Mutating a nanobody against a Methyloceanibacter PepSY domain-containing protein

Target, a PepSY domain-containing protein from Methyloceanibacter (possibly one domain of it): MRILITAFALMFAMTTASFATDEALTEEQVEGVQTAIKAMGCTVEDTDIEMEKSGYEAEDVVCEDDVQYDVYLDKDFKVTNKVKED

Starting nanobody, numbered sequentially along the chain: QVQLQESGGGLVQAGGSLRLSCAASERLSSINAVGWFRQGPGKEREFAAAIWPDIDFTYYADSVKGRFTISRDNDKNTVYLQMNSLKPDDTAVYYCAAEEEAGYGNIYEEDGYDYWGQGTQVTVSS

Modelled complex:
Amino acid sequence: MRILITAFALMFAMTTASFATDEALTEEQVEGVQTAIKAMGCTVEDTDIEMEKSGYEAEDVVCEDDVQYDVYLDKDFKVTNKVKED
Amino acid sequence: QVQLQESGGGLVQAGGSLRLSCAASERLSSINAVGWFRQGPGKEREFAAAIWPDIDFTYYADSVKGRFTISRDNDKNTVYLQMNSLKPDDTAVYYCAAEEEAGYGNIYEEDGYDYWGQGTQVTVSS
Repeated sequence: MRILITAFALMFAMTTASFATDEALTEEQVEGVQTAIKAMGCTVEDTDIEMEKSGYEAEDVVCEDDVQYDVYLDKDFKVTNKVKED
Repeated sequence: QVQLQESGGGLVQAGGSLRLSCAASERLSSINAVGWFRQGPGKEREFAAAIWPDIDFTYYADSVKGRFTISRDNDKNTVYLQMNSLKPDDTAVYYCAAEEEAGYGNIYEEDGYDYWGQGTQVTVSS
């Protein structure tokens, strides 16, 4: 005779407070880059935003000319340049 | 190799307007960024405005924002700097600069640009 023991897994359905424990981007950083890219008249996926030594890089940025760009920003979310992708 | 020629400088009364032109030897479609810099008497050369002609994106230094407008005319291979509400402090030699190839340099800095014009004098009298 086998008794099924229902393990009470304490499932924390709470979303943990979003704090970065490594070089992962915070919501504020993603939002800052998104705001700057939008001001250019362009779009980018959140997952295409990367932290760089001197700020951020937004990859696969699509602008109204239907061309993709890599866009570079400083730590204050100021766009410093762009490079057309192949 | 991009050659740049500024024109449109001169003497103007405070509150007046001038339009500077920067004629490029190449099509603007082959130029990544065009910037305007200025050097006042006894000062370092400083950024004023920039444009990426391909996406028509513009940026301005705080000291000129709202008074200066950078624009381009692809048919004439020319970038313009419309300067309104001029002040004596706007007195400077104005330089046009271009970044031809895909840019990793900061377009707000001189080092972000590969080619420079000879400059045009703007003098704003009080």

Every structure and binding outcome described here comes from calculation, not from measurement.

Round 1. What does D54H + G105K do to the starting design, the first parent? Prediction: The pair is strongly disfavored by the calculation. In the parent, CDR2 residue Asp54 forms a salt bridge with target Lys82 and a hydrogen bond with target Tyr69, while the backbone of Gly105 in CDR3 bonds to target Asn81. Histidine removes the negative charge and lysine may crowd the loop, but the variant cannot be placed reliably, so the cause is uncertain.

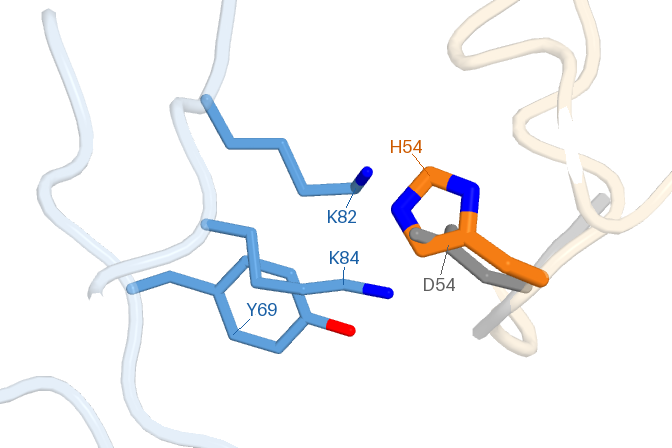
D54H laid onto the parent's pose near target Tyr69, Lys82 and Lys84, with the old side chain gray, the new one orange and target residues blue. Only one of the repeated predictions is pictured each time, with dashes for its possible hydrogen bonds; a bond that most other predictions lack is treated as absent in the text.

Round 2. How does W52D + N106L compare with the parent? Prediction: It is predicted to bind much worse, with no dependable pose. The nanobody's Trp52 lies against target Val79, Asn81 and Lys82 and hydrogen-bonds to Asn81, and its Asn106 rests on target Thr80. Replacing a broad ring with a small charged group plausibly costs packing, although Leu106 may contribute.

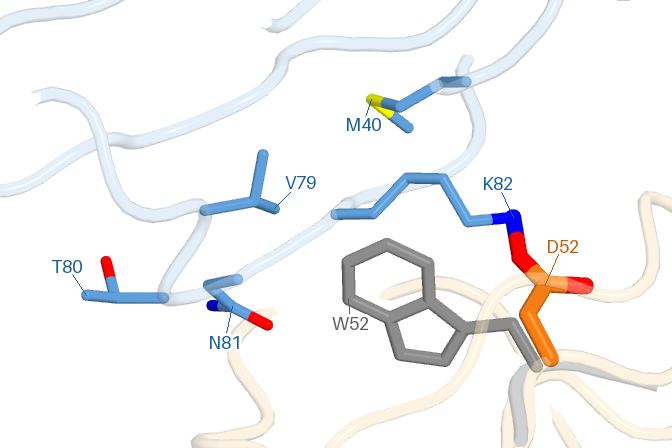
W52D beside target Met40, Val79, Thr80, Asn81 and Lys82.

Round 3. What happens with I55F alone? Prediction: Predicted affinity is lower. Ile55 of CDR2 fits against target Cys63, Tyr69 and Lys82. Phenylalanine is also hydrophobic, so its larger, flatter shape is the likely difficulty, though the variant's placement is too uncertain to show this.

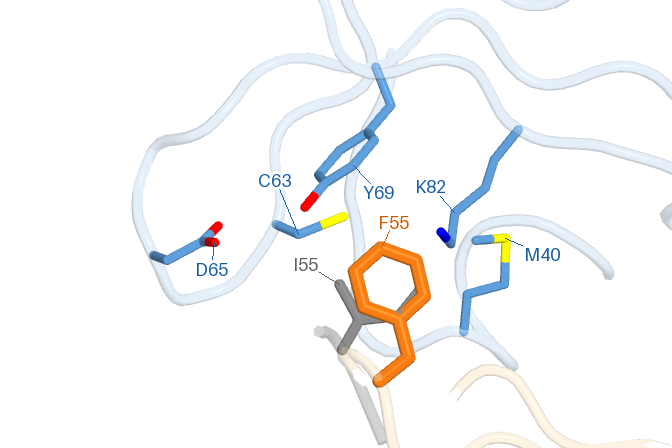
I55F among target Met40, Cys63, Asp65, Tyr69 and Lys82.

Round 4. How does the calculation treat F57A? Prediction: It is favored, and becomes the parent. Phe57 in CDR2 leans on the target's helix at Met40 and on neighboring Ala39, whereas alanine touches only Met40. Nanobody Ile107 gains packing on target Thr80, but Asn32 and Trp52 lose hydrogen bonds to target Asn81, and Tyr59 leaves target Lys78. The contacts alone do not explain the gain; a smaller side chain may let the loop settle more comfortably.

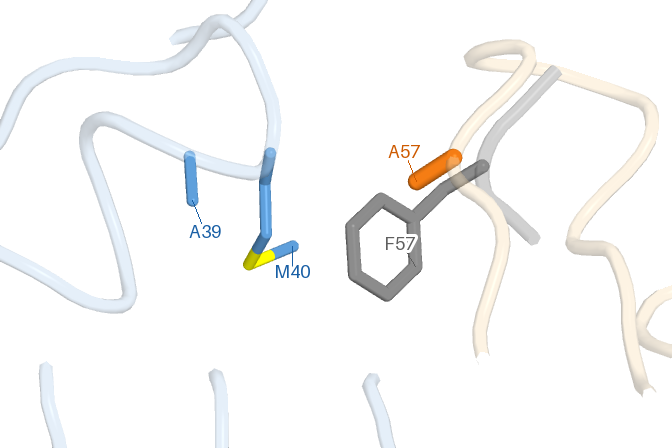
F57A facing target Ala39 and Met40.

Round 5. Where does D54P + Y104F leave the design? Prediction: Its predicted affinity falls far below the parent's, and no convincing pose emerges. Proline cannot reproduce the bonds from nanobody Asp54 to target Tyr69 and Lys82, and it restricts the backbone. Tyr104 of CDR3, which only grazes target Asn81 in this parent, loses its hydroxyl. Proline seems the harsher change, but it is not tested separately.

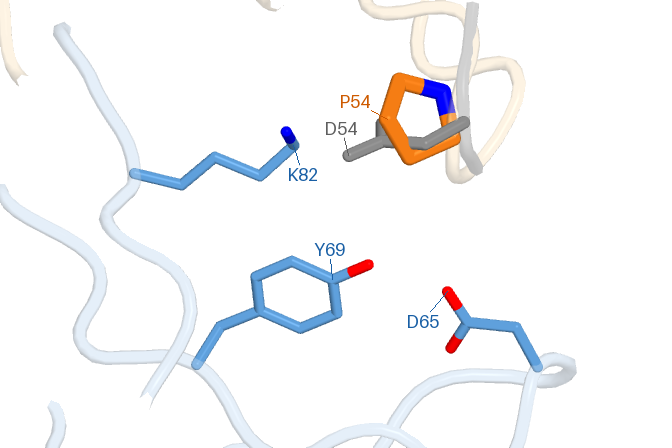
D54P overlaid on the parent's pose, with target Asp65, Tyr69 and Lys82.

Round 6. What is the effect of I107N? Prediction: This single mutation is strongly disfavored by the calculation. Ile107 in CDR3 makes a backbone-to-backbone hydrogen bond with the target's strand at Thr80 and packs on the same residue. Asparagine could in principle keep that bond, yet the variant finds no reliable position, suggesting that the hydrophobic side chain helps hold the loop in place.

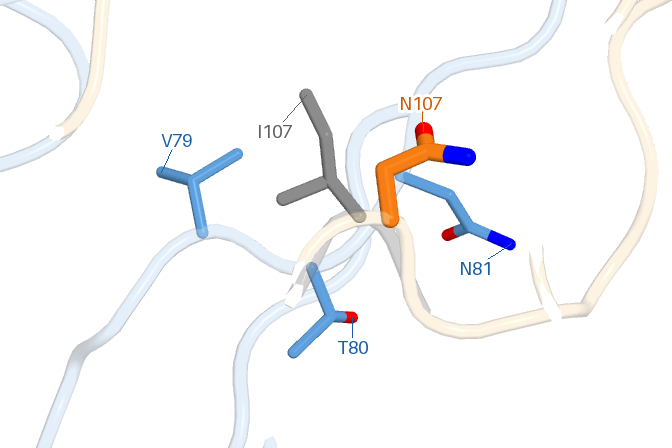
I107N overlaid on the parent's pose, next to target Val79, Thr80 and Asn81.

Round 7. How does D56G + Y104R fare? Prediction: It is predicted to bind much better, and both mutations are carried forward. Where nanobody Tyr104 merely brushes target Asn81, arginine forms a salt bridge with target Glu52 and lies against target Tyr72. Nanobody Asn32 and Glu99 gain hydrogen bonds to Asn81, while Trp52 loses packing on target Met40 and Val79. CDR2 position 56 has no lasting contact before or after. Arginine's reach and charge offer the visible explanation, but glycine could also help by relaxing its loop or removing a negative charge near an acidic target.

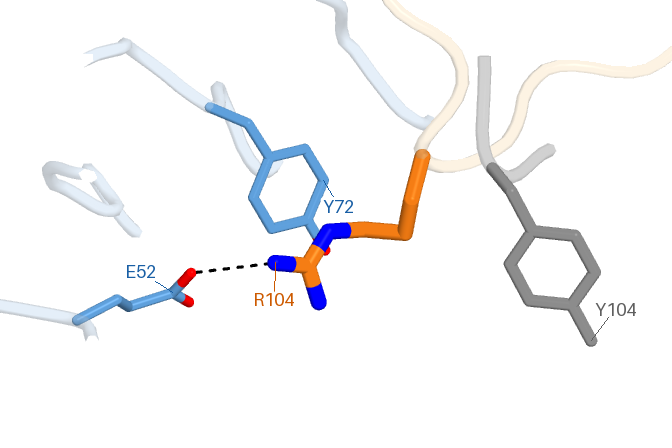
Y104R with target Glu52 and Tyr72.

Round 8. What follows from G105R + I107T? Prediction: Predicted affinity drops sharply, and the pose becomes unreliable. In the parent, these CDR3 positions bond through their backbones to target Asn81 and Thr80, respectively. Arginine adds bulk where there was no side chain, and threonine makes the side chain against Thr80 more polar. Either could unsettle this stretch of the loop.

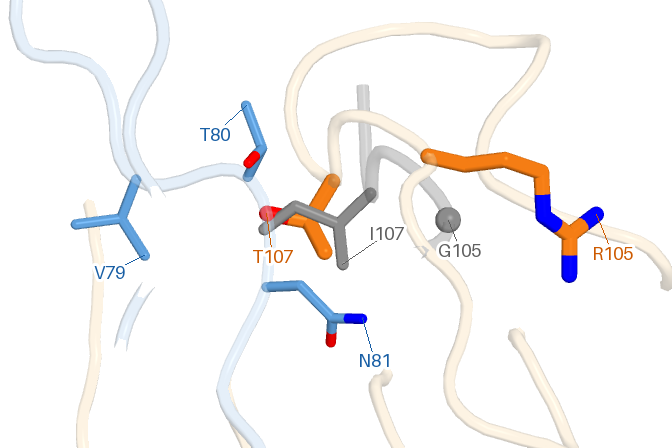
G105R + I107T alongside target Val79, Thr80 and Asn81.

Round 9. What comes of N32K + Y108R? Prediction: The variant is predicted to bind worse. In CDR1, Lys32 keeps asparagine's hydrogen bonds to target Asn81 and the Lys82 backbone but loses the one to the Lys82 side chain. In CDR3, Arg108 packs on target Lys78 as tyrosine does and adds a bond to the target's Val79 backbone. Meanwhile, nanobody Glu99 and Gly103 let go of Asn81, and Arg104 loses its salt bridge. Both new positive charges sit near target lysines, which may be unfavorable.

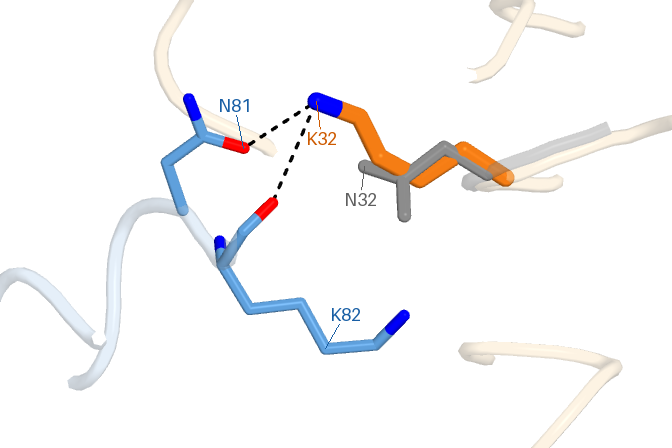
N32K next to target Asn81 and Lys82.

Round 10. How is D54G + I55L judged? Prediction: The calculation strongly disfavors it. Nanobody Gly54 gives up aspartate's bonds to target Tyr69 and Lys82, and Leu55 keeps isoleucine's packing on target Cys63, Tyr69 and Lys82 but not Met40. Nanobody Trp52 regains target Met40 and Val79, yet Asn32 and Glu99 lose their bonds to target Asn81, and Ala102 leaves target Val83. Lost polar contacts and a looser CDR2 may both count.

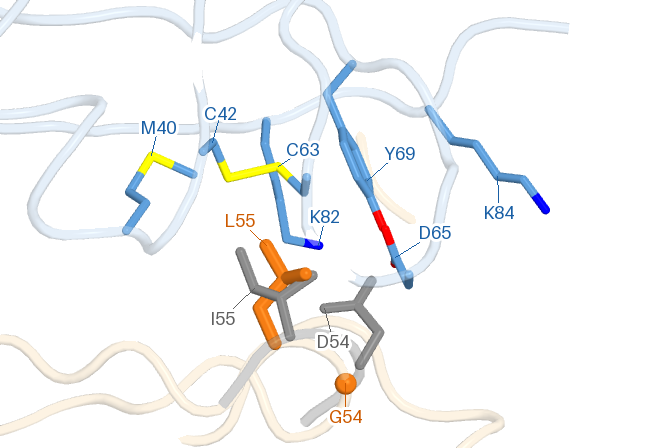
D54G + I55L near target Met40, Cys63, Tyr69 and Lys82.

Round 11. What does W52F + E99I bring? Prediction: Predicted affinity is higher, and this variant is the new parent. Nanobody Phe52 keeps tryptophan's packing on target Asn81 and Lys82 and adds Met40 and Val79, so the smaller ring appears to fit these hydrophobic neighbors well. In CDR3, Ile99 trades glutamate's hydrogen bond to Asn81 for a faint touch. Nanobody Arg104 exchanges its salt bridge and its packing on target Tyr72 for hydrogen bonds to Tyr72 and, through its backbone, Asn81. It also packs on target Val83, which nanobody Ala102 leaves. Neither mutation can be credited alone.

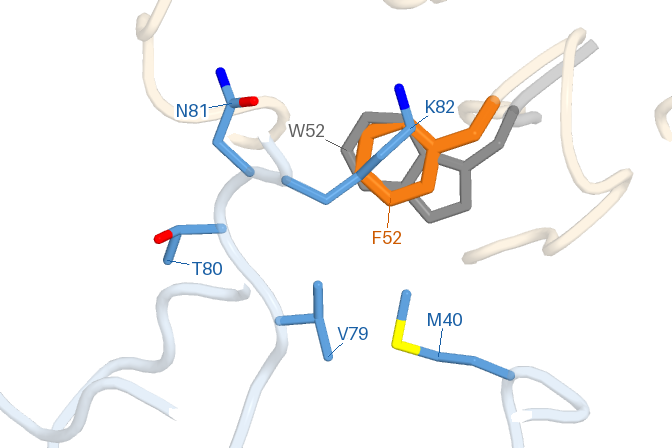
W52F among target Met40, Val79, Thr80, Asn81 and Lys82.

Round 12. What happens when A57F restores the original residue? Prediction: The design is predicted to bind much worse. Nanobody Phe57 again touches target Ala39 as well as Met40, but Phe52 loses Met40 and Ile55 loses target Cys63. Together with round 4, this suggests that a large ring here keeps the rest of CDR2 from seating well.

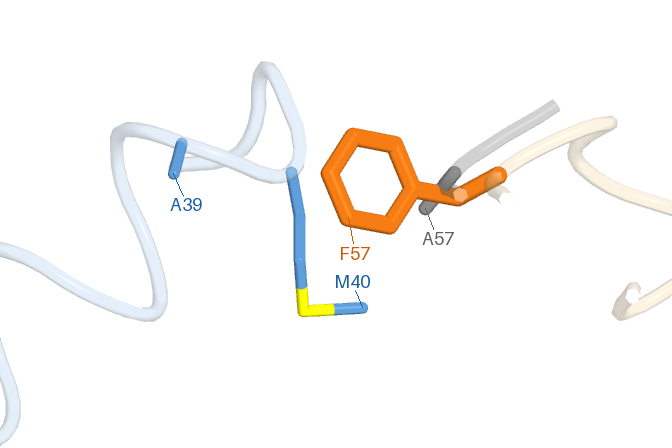
A57F facing target Ala39 and Met40.

Round 13. How does I55Y + Y59V measure up? Prediction: Its predicted affinity is much lower. Nanobody Tyr55 hydrogen-bonds to the target backbone at Met40 and Gly41 and packs on target Met40, Cys42, Cys63 and Glu64, abandoning isoleucine's contacts with Tyr69 and Lys82. In the same loop, Val59 loses tyrosine's contact with target Val79, and Phe52 loses Met40. The new contacts apparently do not make up for those surrendered.

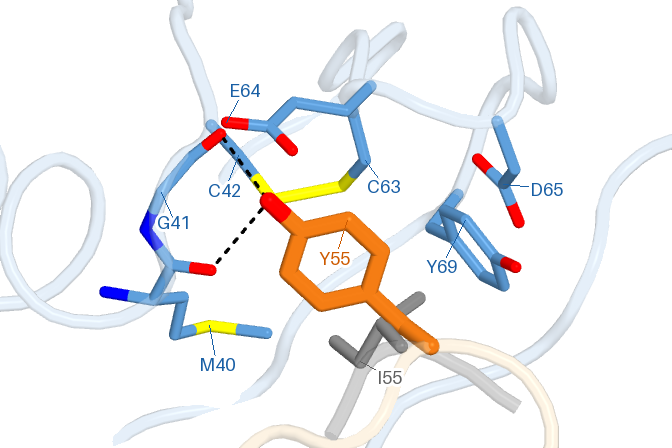
I55Y with target Met40, Gly41, Cys42, Cys63, Glu64 and Tyr69.

Round 14. What does the calculation make of F52L + Y108T? Prediction: The pair is heavily disfavored and yields no trustworthy pose. In the parent, Phe52 spans target Met40, Val79, Asn81 and Lys82, and Tyr108 lies on target Lys78. Both mutations replace aromatic rings with smaller side chains, which probably cover these surfaces less well, though their effects cannot be separated.

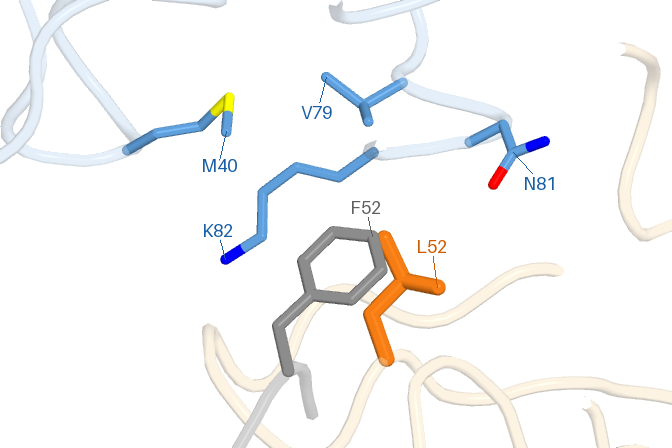
F52L beside target Met40, Val79, Asn81 and Lys82.

Round 15. What is the outcome of A57S + A102N? Prediction: Predicted affinity is about the same, and the parent stays. Nanobody Ser57 touches target Met40 as alanine does, consistent with small size mattering here. CDR3 position 102 makes no persistent contact with either side chain. Nanobody Phe52 loses Met40 without evident cost, so that contact alone is unlikely to decide the outcome.

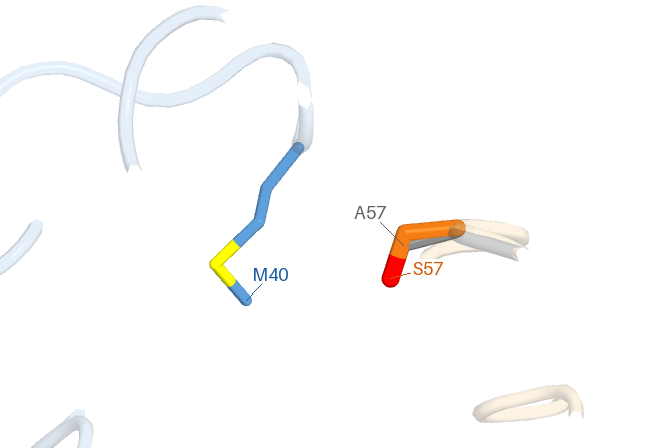
A57S next to target Met40.

Round 16. How does Y59D + I107V compare? Prediction: It is predicted to bind worse. Nanobody Val107 preserves isoleucine's backbone bond and packing with target Thr80, and Tyr108 gains contact there too. Asp59, however, loses tyrosine's packing on target Val79, and nanobody Phe52 slips off target Met40. The contacts point toward position 59, where a short charged group is a poor match for valine, but do not clear Val107.

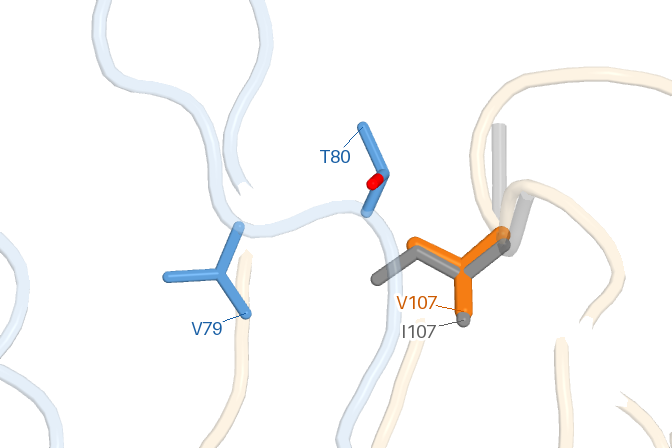
I107V alongside target Val79 and Thr80.

Round 17. What results from Y59F + G103P? Prediction: Predicted affinity is lower than the parent's. Nanobody Phe59 keeps tyrosine's contact with target Val79 and adds Met40, while Pro103 retains glycine's backbone bond to target Asn81. The adjacent Arg104 loses its hydrogen bond to target Tyr72 and its packing on target Val83, perhaps because the rigid proline redirects this part of CDR3.

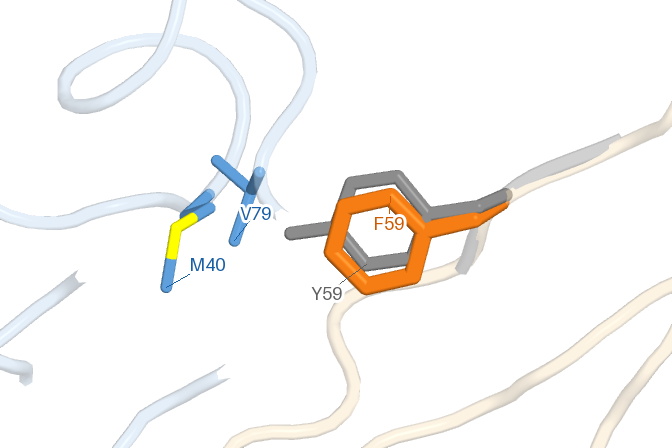
Y59F with target Met40 and Val79.

Round 18. What effect does I55F + G105D have? Prediction: It is strongly disfavored by the calculation. Nanobody Phe55 adds target Met40 to isoleucine's contacts, and Asp105 keeps glycine's backbone bond to target Asn81. Nanobody Arg104 returns to its salt bridge with target Glu52 but loses its bonds to Tyr72 and Asn81. Nanobody Ala102 regains target Val83, and Asn32 rearranges its bonding to target Lys82. These exchanges do not clearly explain so large a drop, although I55F is also disfavored alone in round 3.

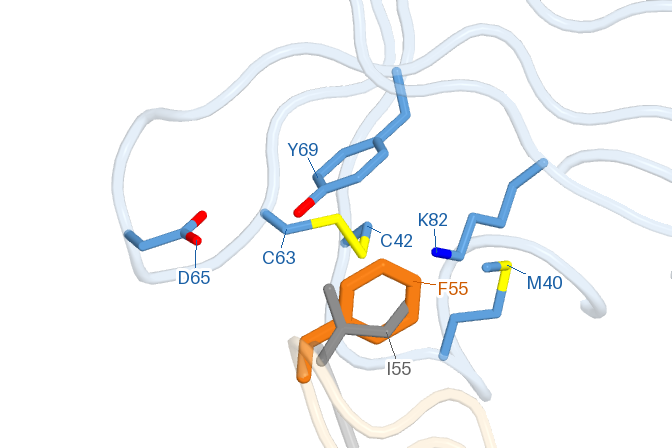
I55F among target Met40, Cys42, Cys63, Asp65, Tyr69 and Lys82.

Round 19. Where does D54N + Y59F stand? Prediction: It is predicted to bind about as well as the parent, which is kept. Nanobody Asn54 loses the salt bridge with target Lys82 and only skims target Asp65, Tyr69 and Lys84, while Phe59 again adds target Met40 to its Val79 contact. Either aspartate's shape and polarity matter more than its charge, or the extra packing offsets the loss. The result also casts suspicion on Pro103 in round 17.

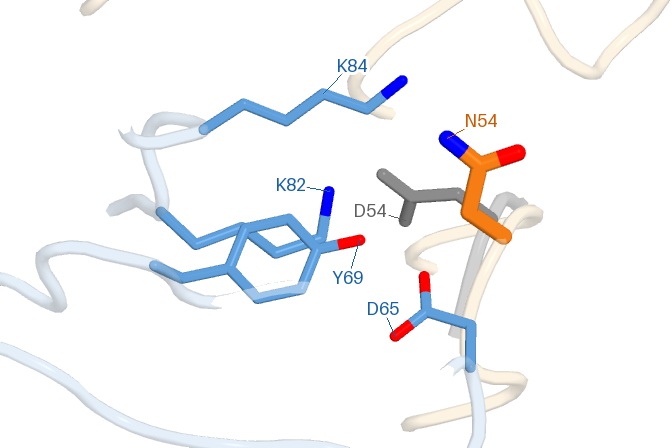
D54N near target Asp65, Tyr69, Lys82 and Lys84.

The best design overall is the round 11 variant, carrying W52F + D56G + F57A + E99I + Y104R. It has a confidently modelled interface and is predicted to bind much better than the starting nanobody.

Final sequence: QVQLQESGGGLVQAGGSLRLSCAASERLSSINAVGWFRQGPGKEREFAAAIFPDIGATYYADSVKGRFTISRDNDKNTVYLQMNSLKPDDTAVYYCAAIEEAGRGNIYEEDGYDYWGQGTQVTVSS

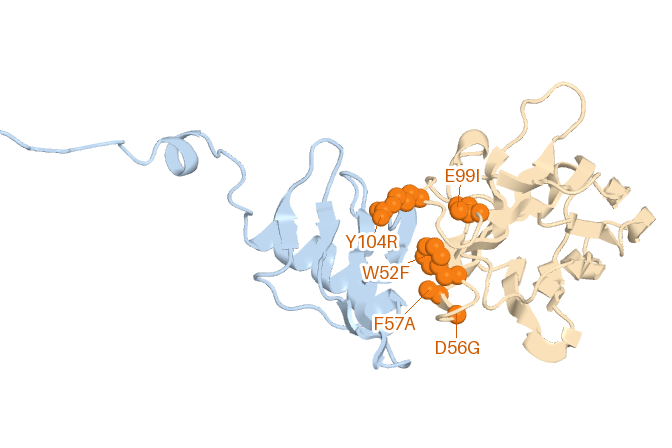
The whole final complex, with the target pale blue, the nanobody pale orange and side chains that differ from the start as orange spheres.

What does this target want from a binder? The predictions favor a CDR3 that follows the target's strand, with the backbones of nanobody residues 103 to 105 bonding to Asn81 and that of Ile107 to Thr80. They favor glycine at 103 and 105, a hydrophobic side chain at 107, and arginine at 104 reaching toward target Tyr72 and Val83. Nanobody Asn106 and Tyr108 cover target Thr80 and Lys78, while Asn32 supplies hydrogen bonds to target Asn81 and Lys82.

In CDR2, the predictions favor an aromatic ring at 52 over target Val79, Asn81 and Lys82, isoleucine at 55 against target Cys63, Tyr69 and Lys82, a small residue at 57 beside target Met40, and an aromatic ring at 59 on Val79. Position 54 suits aspartate facing Lys82, with asparagine tolerated alongside Phe59.

The clearest things to avoid, from single mutations, are phenylalanine at nanobody positions 55 and 57 and asparagine at 107. Paired mutations also caution against charged side chains at 105, nonaromatic residues at 52 and 59, and added positive charge near the target's lysines. Extra contacts alone do not ensure higher predicted affinity.